# Substitutions in a minibinder against a bacterial cytidyltransferase-like domain-containing protein

The target was a bacterial cytidyltransferase-like domain-containing protein.

Target sequence: MSEPFIVHLLNELEQTPFPAVARFDRGEPFPGRVAVLPSAFNPPTVAHMELLELARDVEGIDTTAALLTTRNVDKGLHGATLAQRVAMLLAAVQPGTNRAVLAANAARIAGQGEALRRQFPGVAFDFVAGYDTLVRLFDARYYEDMGATLADFFAHHRVLATNRGEATIEVVREFIESTPAAREFRERILVRELHAHPASLSSTLARDAAARGEQHPAVPAAVAEYIRRHGLYRES

Starting binder sequence: MYTKEEIKEILKSVLKEFGMEKLMSSEDIDEIAEYSYLEQKQNPKYNKEKLRKRFASYFKSLKEEEEEEK

Computed backbone of the complex, before any changes:
């Protein structure tokens, strides 16, 4: 897909006044169940790819999707544009491998779920979430009516809770058991442990290495090549 | 539902209306038509008017970008 057309589709998405999602890969129509990983992907990392692969271990999941969030992205920083992030994701996934590339104009997974249900009726989406995302999902400050929103969300979606970042899997499990709202939906929350070393897989470390003209092992080869070719994350 | 060829004809019609036939190669036309075809297979919500508006918006943005590069 040409980058000018990617830019155009992202602009349409950002101007949509309701939760919406766009698909950028040329894969088959989605099957009945798909795992989705929301992230900023600045850049996409090996850890992102490993989380998507971890989701494929869940029974009934053969298709995964990287979901670029377009909200709360700082548009004035030295970093990849949203279109460049889509292009890097498209370079990182191999055609015909049931790995999709999506973008959504909603910052939170409840709104992303609404957008996915509207765009892909009949498809069940499971959300890959690290500890911070899991905590925010059950934080009443982000809702007008958390109970109604979560009831609607978990009627349609599951969460795959992981130890992404610095939280241990035990911290994730303890949060679910100690939080009444999360415990209410525990049969819709799956727990899976990623065994990768967190510090080696950070987008921050990848950006820092690129700023020095280096390639960090935390990025897929196709992403590293894209970064080099476009001079991304370079200090000037 | 529209075939890929019907979508190409809609796309070419919009290009002609805006006087922009020289902006796009046949390969570019095929890419955009294929994208729209695959999108409607997943969710057949688009009518002809919505497709035309989408194409017109894209061509306007391309024309504006070209003029800024002069």
């Amino acid at each position: 897909m040409s980058e000018p057309f990617i830019v155009h589709l992202l602009n349409e998405l950002e101007q949509t006044p309701f939760p919406a999602v766009a698909r950028f890969d040329r894969g088959e129509p989605f099957p009945g169940r798909v795992a989705v990983l929301p992230s900023a992907f600045n850049p996409p990392t090996v850890a992102h790819m490993e989380l998507l692969e971890l989701a494929r271990d869940v029974e009934g999941i053969d298709t995964t999707a990287a979901l670029l969030t377009t909200r709360n992205v700082d548009k004035g920083l030295h970093g990849a544009t949203l279109a460049q992030r889509v292009a890097m994701l498209l370079a990182a996934v191999q055609p015909g491998t049931n790995r999709a590339v999506l973008a959504a104009n909603a910052a939170r997974i409840a709104g992303q779920g609404e957008a996915l249900r509207r765009q892909f009726p009949g498809v069940a989406f499971d959300f890959v979430a690290g500890y911070d995302t899991l905590v925010r999902l059950f934080d009443a400050r982000y809702y007008e009516d958390m109970g109604a929103t979560l009831a609607d969300f978990f009627a349609h979606h599951r969460v795959l809770a992981t130890n992404r970042g610095e939280a241990t899997i035990e911290v994730v499990r303890e949060f679910i058991e100690s939080t009444p709202a999360a415990r209410e939906f525990r049969e819709r929350i799956l727990v899976r442990e990623l065994h990768a070393h967190p510090a080696s897989l950070s987008s921050t470390l990848a950006r820092d290495a690129a700023a020095r003209g280096e390639q960090h092992p935390a990025v897929p080869a196709a992403v590293a090549e894209y970064i080099r070719r476009h001079g991304l994350y370079r200090e000037s | 539902m529209y075939t890929k060829e019907e979508i190409k004809e809609i796309l070419k019609s919009v290009l002609k209306e805006f006087g922009m036939e020289k902006l796009m190669s046949s390969e570019d036309i095929d890419e955009i038509a294929e994208y729209s075809y695959l999108e409607q297979k997943q969710n057949p919500k688009y009518n002809k008017e919505k497709l035309r508006k989408r194409f017109a918006s894209y061509f306007k943005s391309l024309k504006e970008e070209e003029e800024e590069e002069k």

All structures and effects on binding described here were inferred by computation, not observed in experiments.

## L38W + Y58T

In the starting binder, L38 on helix 2 packed against target R26, and Y58 on helix 3 lay against target F5 and H8. The calculation strongly disfavored replacing them with tryptophan and threonine. No reliable pose emerged. Threonine may have been too small to cover the two target rings, but its effect could not be separated from that of the added bulk at position 38.

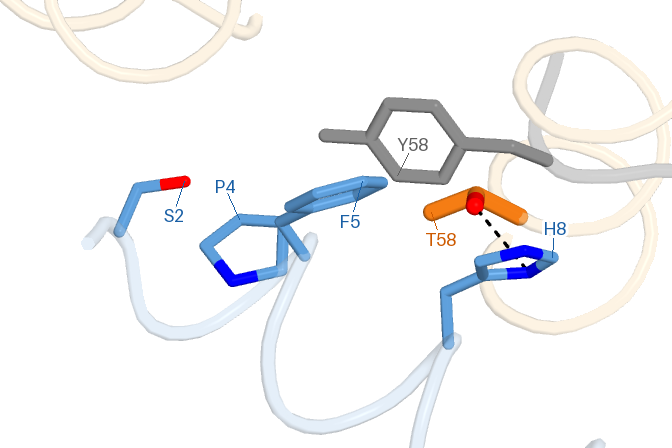
Y58T is shown with target S2, P4, F5 and H8, with the old side chain in gray, the new one in orange and target residues in blue. The close-ups each come from a single predicted structure, whose polar contacts are dashed; a bond that most other predictions lack is treated as absent in the text.

## L38W + E39R

Tryptophan again replaced the leucine beside target R26, while binder E39, which grazed target Q119, became arginine. This variant was disfavored relative to the starting design. Its placement was uncertain, leaving crowding, charge reversal or both as possible causes.

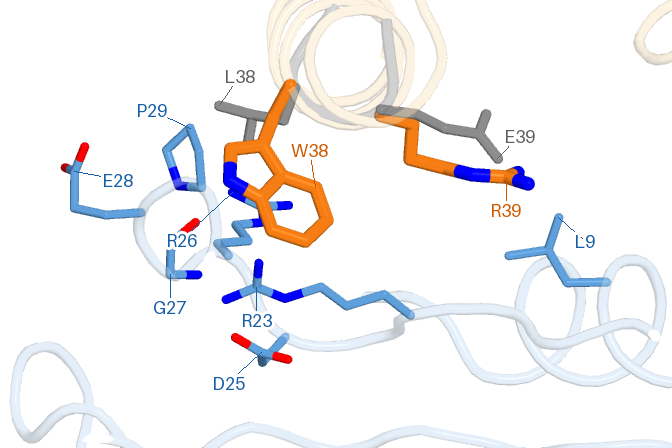
L38W + E39R is overlaid on the earlier pose near target R23, D25, R26 and P29.

## Y35F

Binder Y35, on helix 2, packed against target M1, F5 and L9 and hydrogen-bonded to the backbone of target R23. Removing its hydroxyl was disfavored by the calculation. The variant had no dependable pose, suggesting that the hydrogen bond helped position the starting design.

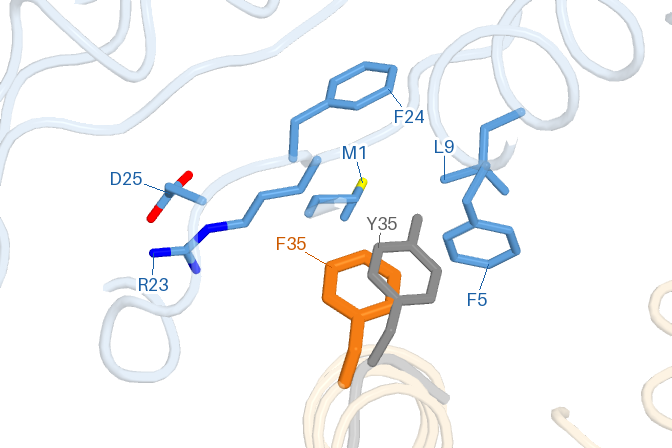
Y35F is superimposed on the earlier pose among target M1, F5, L9 and R23.

## I32T + N43H

On the binder, I32 of helix 2 touched target F5, and loop residue N43 hydrogen-bonded to the target backbone at R118 and Q119. The double substitution was strongly disfavored, and the binder could not be placed with confidence. Either a smaller, more polar neighbor for F5 or disturbed loop hydrogen bonds could have contributed.

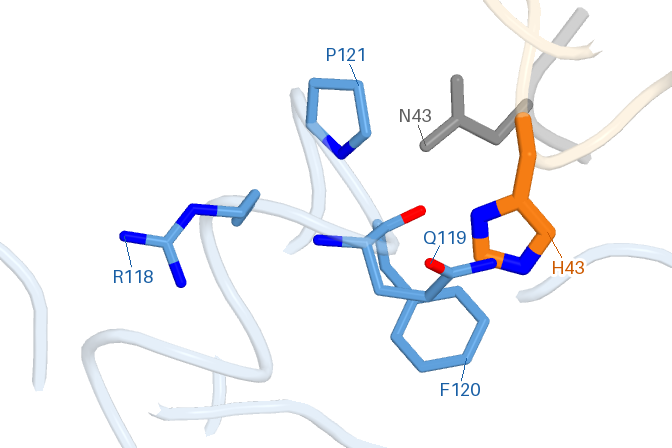
N43H is laid onto the earlier pose beside target R118, Q119, F120 and P121.

## Q42W

Binder Q42, at the end of helix 2, contacted target P29, F30 and F120 and hydrogen-bonded to the F30 backbone. The calculation favored tryptophan here, and Q42W was carried forward.

W42 lay against target R23, D25, R26 and P29 and hydrogen-bonded to the G27 backbone. The indole probably suited this loop by combining a broad face with a hydrogen-bond donor. Elsewhere, binder R54 gained packing against target E12 and binder Y58 against target P4, while binder N43 lost its hydrogen bond to target Q119.

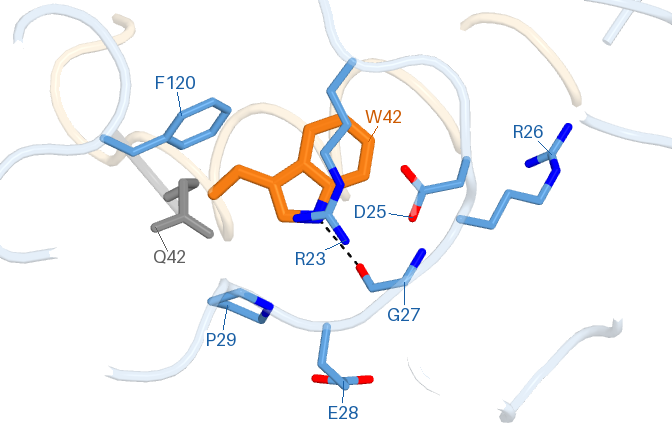
Q42W appears with target R23, D25, R26, G27, P29 and F120.

## Y35R

In the design carrying W42, arginine replaced binder Y35, which still touched target M1, F5 and L9 and the R23 backbone. This was strongly disfavored, and no trustworthy pose was found. A flexible, charged side chain was probably a poor match for this nonpolar patch.

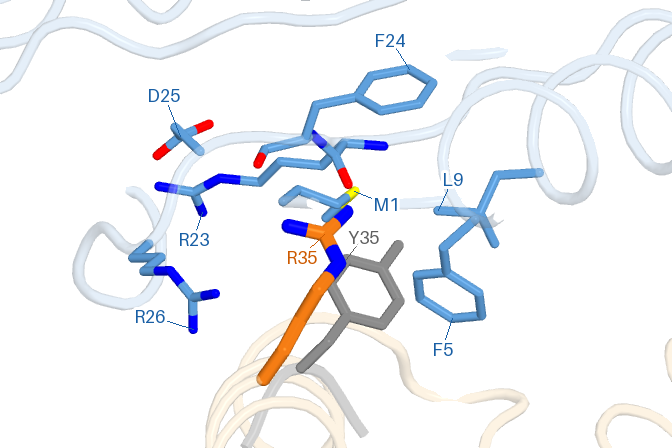
Y35R is overlaid on the earlier pose near target M1, F5, L9 and R23.

## N43S

Binder N43, by now only brushing target Q119, was shortened to serine. The calculation was indifferent, and N43 stayed. Serine made the same marginal contact, consistent with a minor role for this position. Binder P44 gained packing against target P121, while binder R54 lost its packing against target E12.

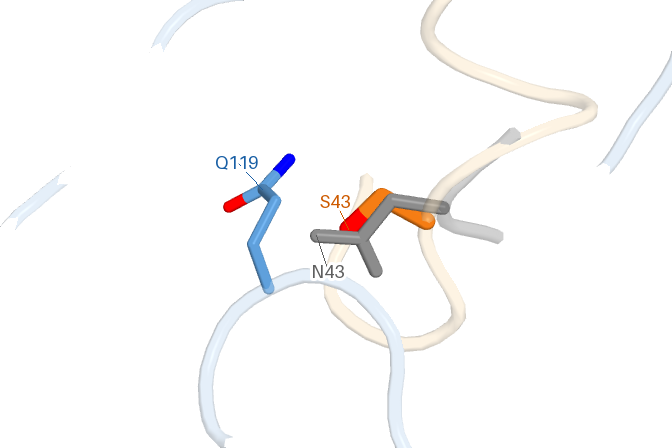
N43S is shown beside target Q119.

## W42N

Asparagine replaced binder W42, which covered target R23, D25, R26 and P29 and bonded to the G27 backbone. The variant was disfavored against the best design so far. It adopted a different pose, with N42 against target F18 and R118. A small amide apparently could not hold the loop as the indole had.

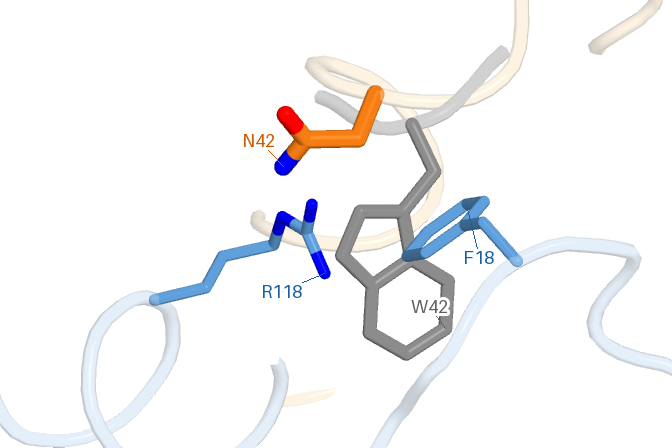
W42N is shown near target F18 and R118, with the old binder laid onto the new pose.

## W42Y

The same tryptophan, resting on the target loop around G27, was changed to tyrosine. The calculation strongly disfavored the exchange and gave no reliable pose. An aromatic ring alone thus seemed insufficient, and the indole's shape and the placement of its donor may both have mattered.

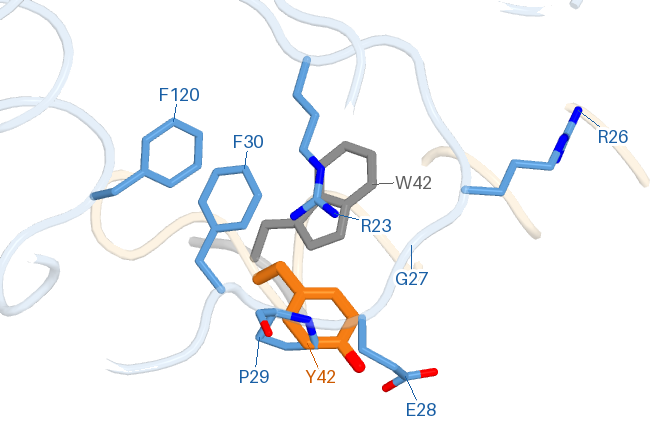
W42Y is superimposed on the earlier pose by target R23, R26, G27 and P29.

## E34L

Binder E34, on helix 2, had begun with a salt bridge to target R26 but only grazed it in the best design so far. Leucine here was strongly disfavored, leaving the pose unresolved. So faint a contact did not explain the result, although longer-range attraction to the arginine may have been lost.

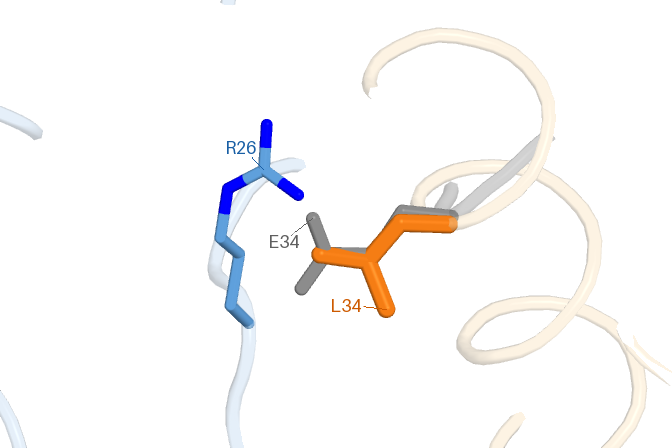
E34L is laid onto the earlier pose next to target R26.

## D28E + L38A

Two residues of binder helix 2 changed together: D28, which had no persistent target contact, and L38, which leaned on target R26. The calculation strongly favored the pair, and both joined Q42W in the best design so far.

Binder E28 likewise made no lasting contact, and A38 still touched R26. New packing appeared between binder E34 and target R26, binder Y35 and target F24, and binder R54 and target F5, while binder E31 lost its contacts with target M1 and S2. The smaller alanine may have let the helix settle more snugly, but neither substitution was tested alone.

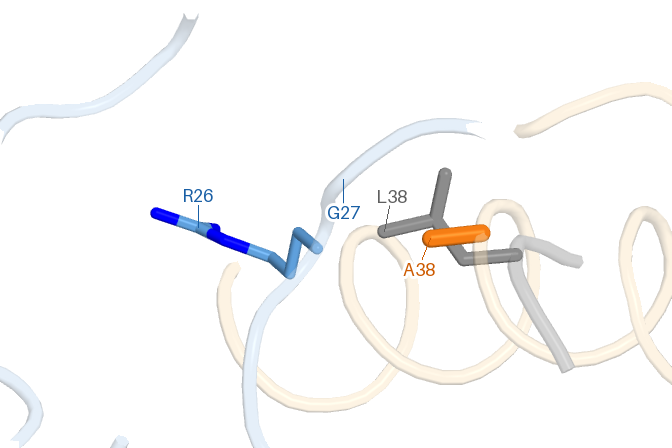
L38A is shown with target R26 and G27.

## R54M

Binder R54, on helix 3, lay across target F5 and L9 and formed a salt bridge with target E12. Methionine in its place was disfavored. M54 kept only the F5 contact, and binder E34 lost its packing on target R26. New hydrogen bonds from binder S57 to target E12 and from binder S61 to target H8 apparently did not make up for arginine's charge and reach.

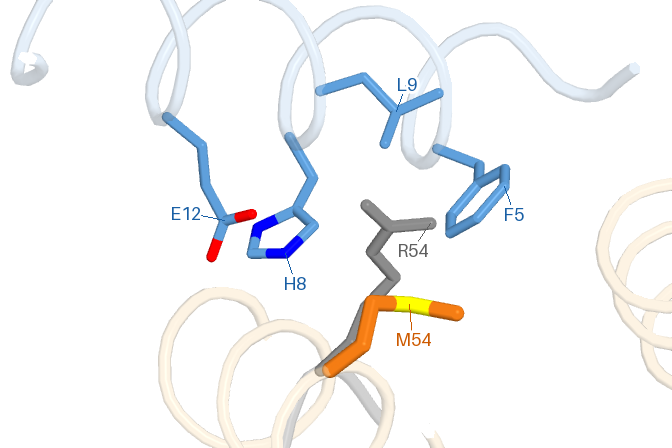
R54M appears with target F5, H8, L9 and E12.

## E39R

Binder E39, on helix 2 and now without a stable target contact, became arginine. This single substitution was strongly disfavored by the calculation. The pose changed, with R39 touching target F18 and hydrogen-bonding to target Q119. Charge reversal may have destabilized the previous arrangement, which brought this helix near target R23 and R26.

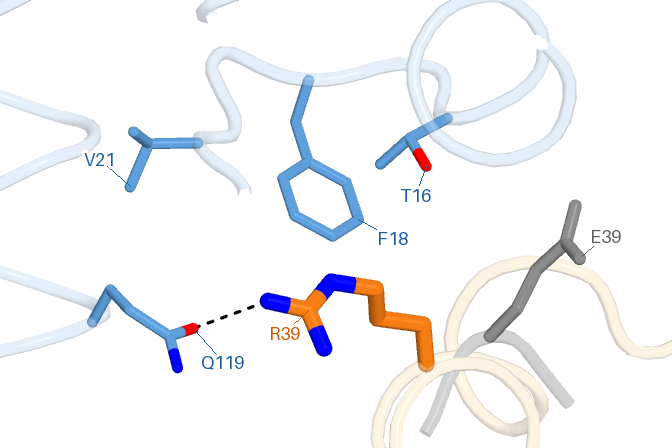
E39R is shown near target T16, F18, V21 and Q119, with the old binder laid onto the new pose.

## Y35F + N43D

Binder Y35 now contacted target M1, F5, L9 and F24 and bonded to the R23 backbone, while binder N43 skimmed target Q119. Changing both was neither favored nor disfavored, and the pair was not kept. F35 retained the packing and added target R23 and R26, perhaps offsetting the lost hydrogen bond. D43 remained at the fringe.

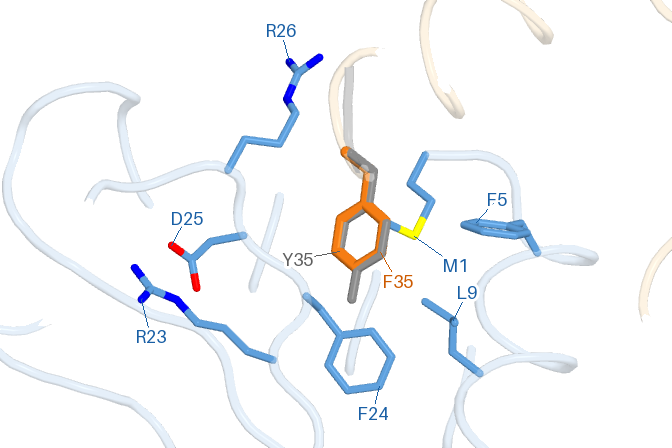
Y35F from the double variant is shown among target M1, F5, L9, R23, F24 and R26.

## Y35F with D28E + L38A + Q42W in place

Phenylalanine alone replaced binder Y35, with its nonpolar contacts and its bond to the target R23 backbone. The calculation showed no preference, so tyrosine remained. F35 packed against target M1, F5, L9, R23 and F24. The hydroxyl seemed more dispensable than in the starting design, possibly because the surrounding interface now gave more support.

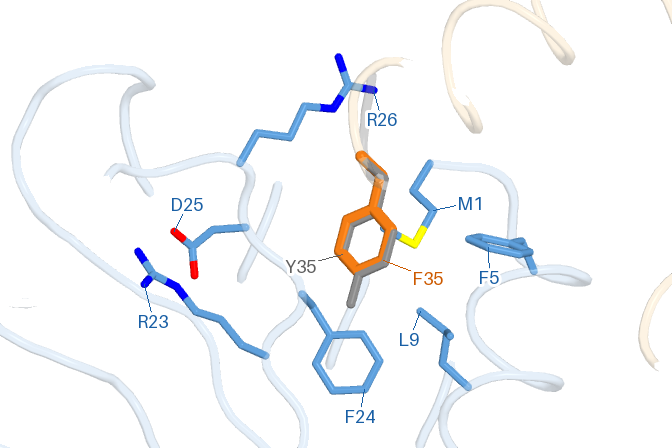
Y35F is shown with target M1, F5, L9, R23 and F24.

## Y35F + R54M

Binder Y35 and R54 both touched target F5 and L9, and made polar links to the target's R23 backbone and E12, respectively. Replacing both was strongly disfavored. F35 still covered target M1, F5, L9 and F24, but M54 scarcely reached F5. The penalty exceeded that of R54M alone, suggesting that tolerance of phenylalanine depended on having the arginine.

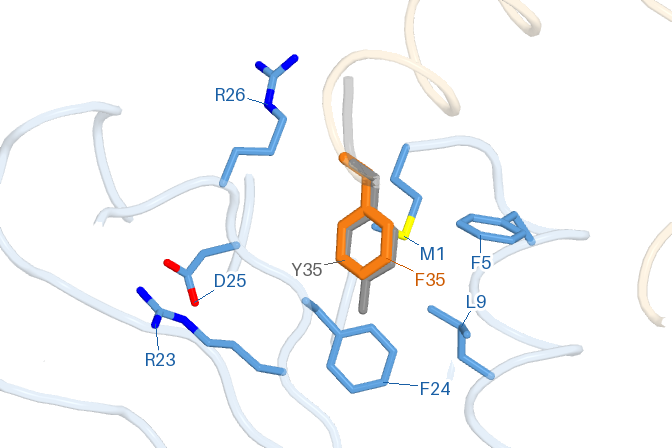
Y35F from the variant with R54M appears among target M1, F5, L9 and F24.

## N43D

Binder loop residue N43, in glancing contact with target Q119, became aspartate. The calculation treated this as neutral, and it was not retained. D43 hardly touched Q119 either, so the added charge probably had little to act on.

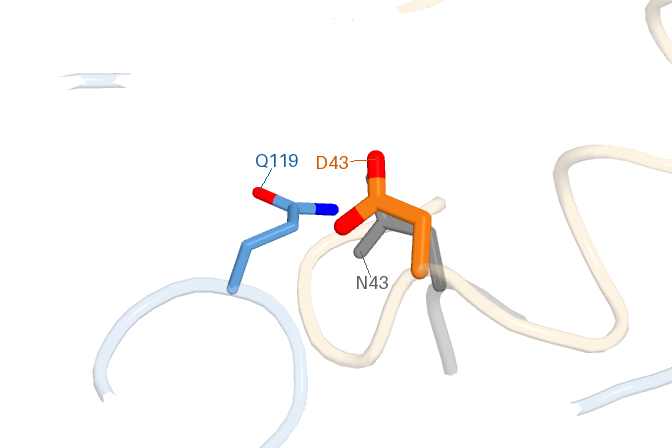
N43D is shown next to target Q119.

## The final design

The best design overall carried D28E + L38A + Q42W. The calculation strongly favored it over the start, and its interface was predicted with confidence.

Final binder sequence: MYTKEEIKEILKSVLKEFGMEKLMSSEEIDEIAEYSYAEQKWNPKYNKEKLRKRFASYFKSLKEEEEEEK

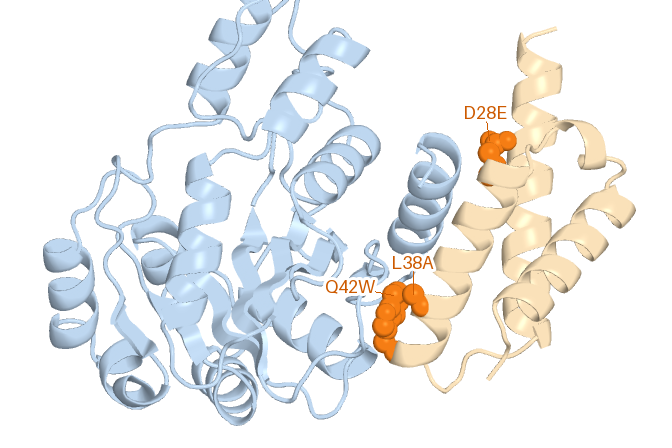
The final complex is shown with the target in pale blue, the binder in pale orange and the side chains of D28E + L38A + Q42W as orange spheres.

## What the target asked of a binder

The predictions favored nonpolar cover around target F5, supplied by binder I32 and aromatic rings at 35 and 58. Tyrosine was the safer choice at 35, as phenylalanine was tolerated only in the improved design with R54 intact. That arginine combined packing with a salt bridge to target E12.

Along the target loop from R26 to P29, the favored design had tryptophan at 42, glutamate at 34 and a small alanine at 38, the last tested only with D28E. Binder K41, never varied, paired with target E28 and touched P29. Once W42 was present, position 43 accepted other small polar residues.

The predictions argued against arginine at binder positions 35 or 39, leucine at 34, methionine at 54, and asparagine or tyrosine at 42. L38W, Y58T, I32T and N43H also warranted caution, although each was disfavored only as part of a pair.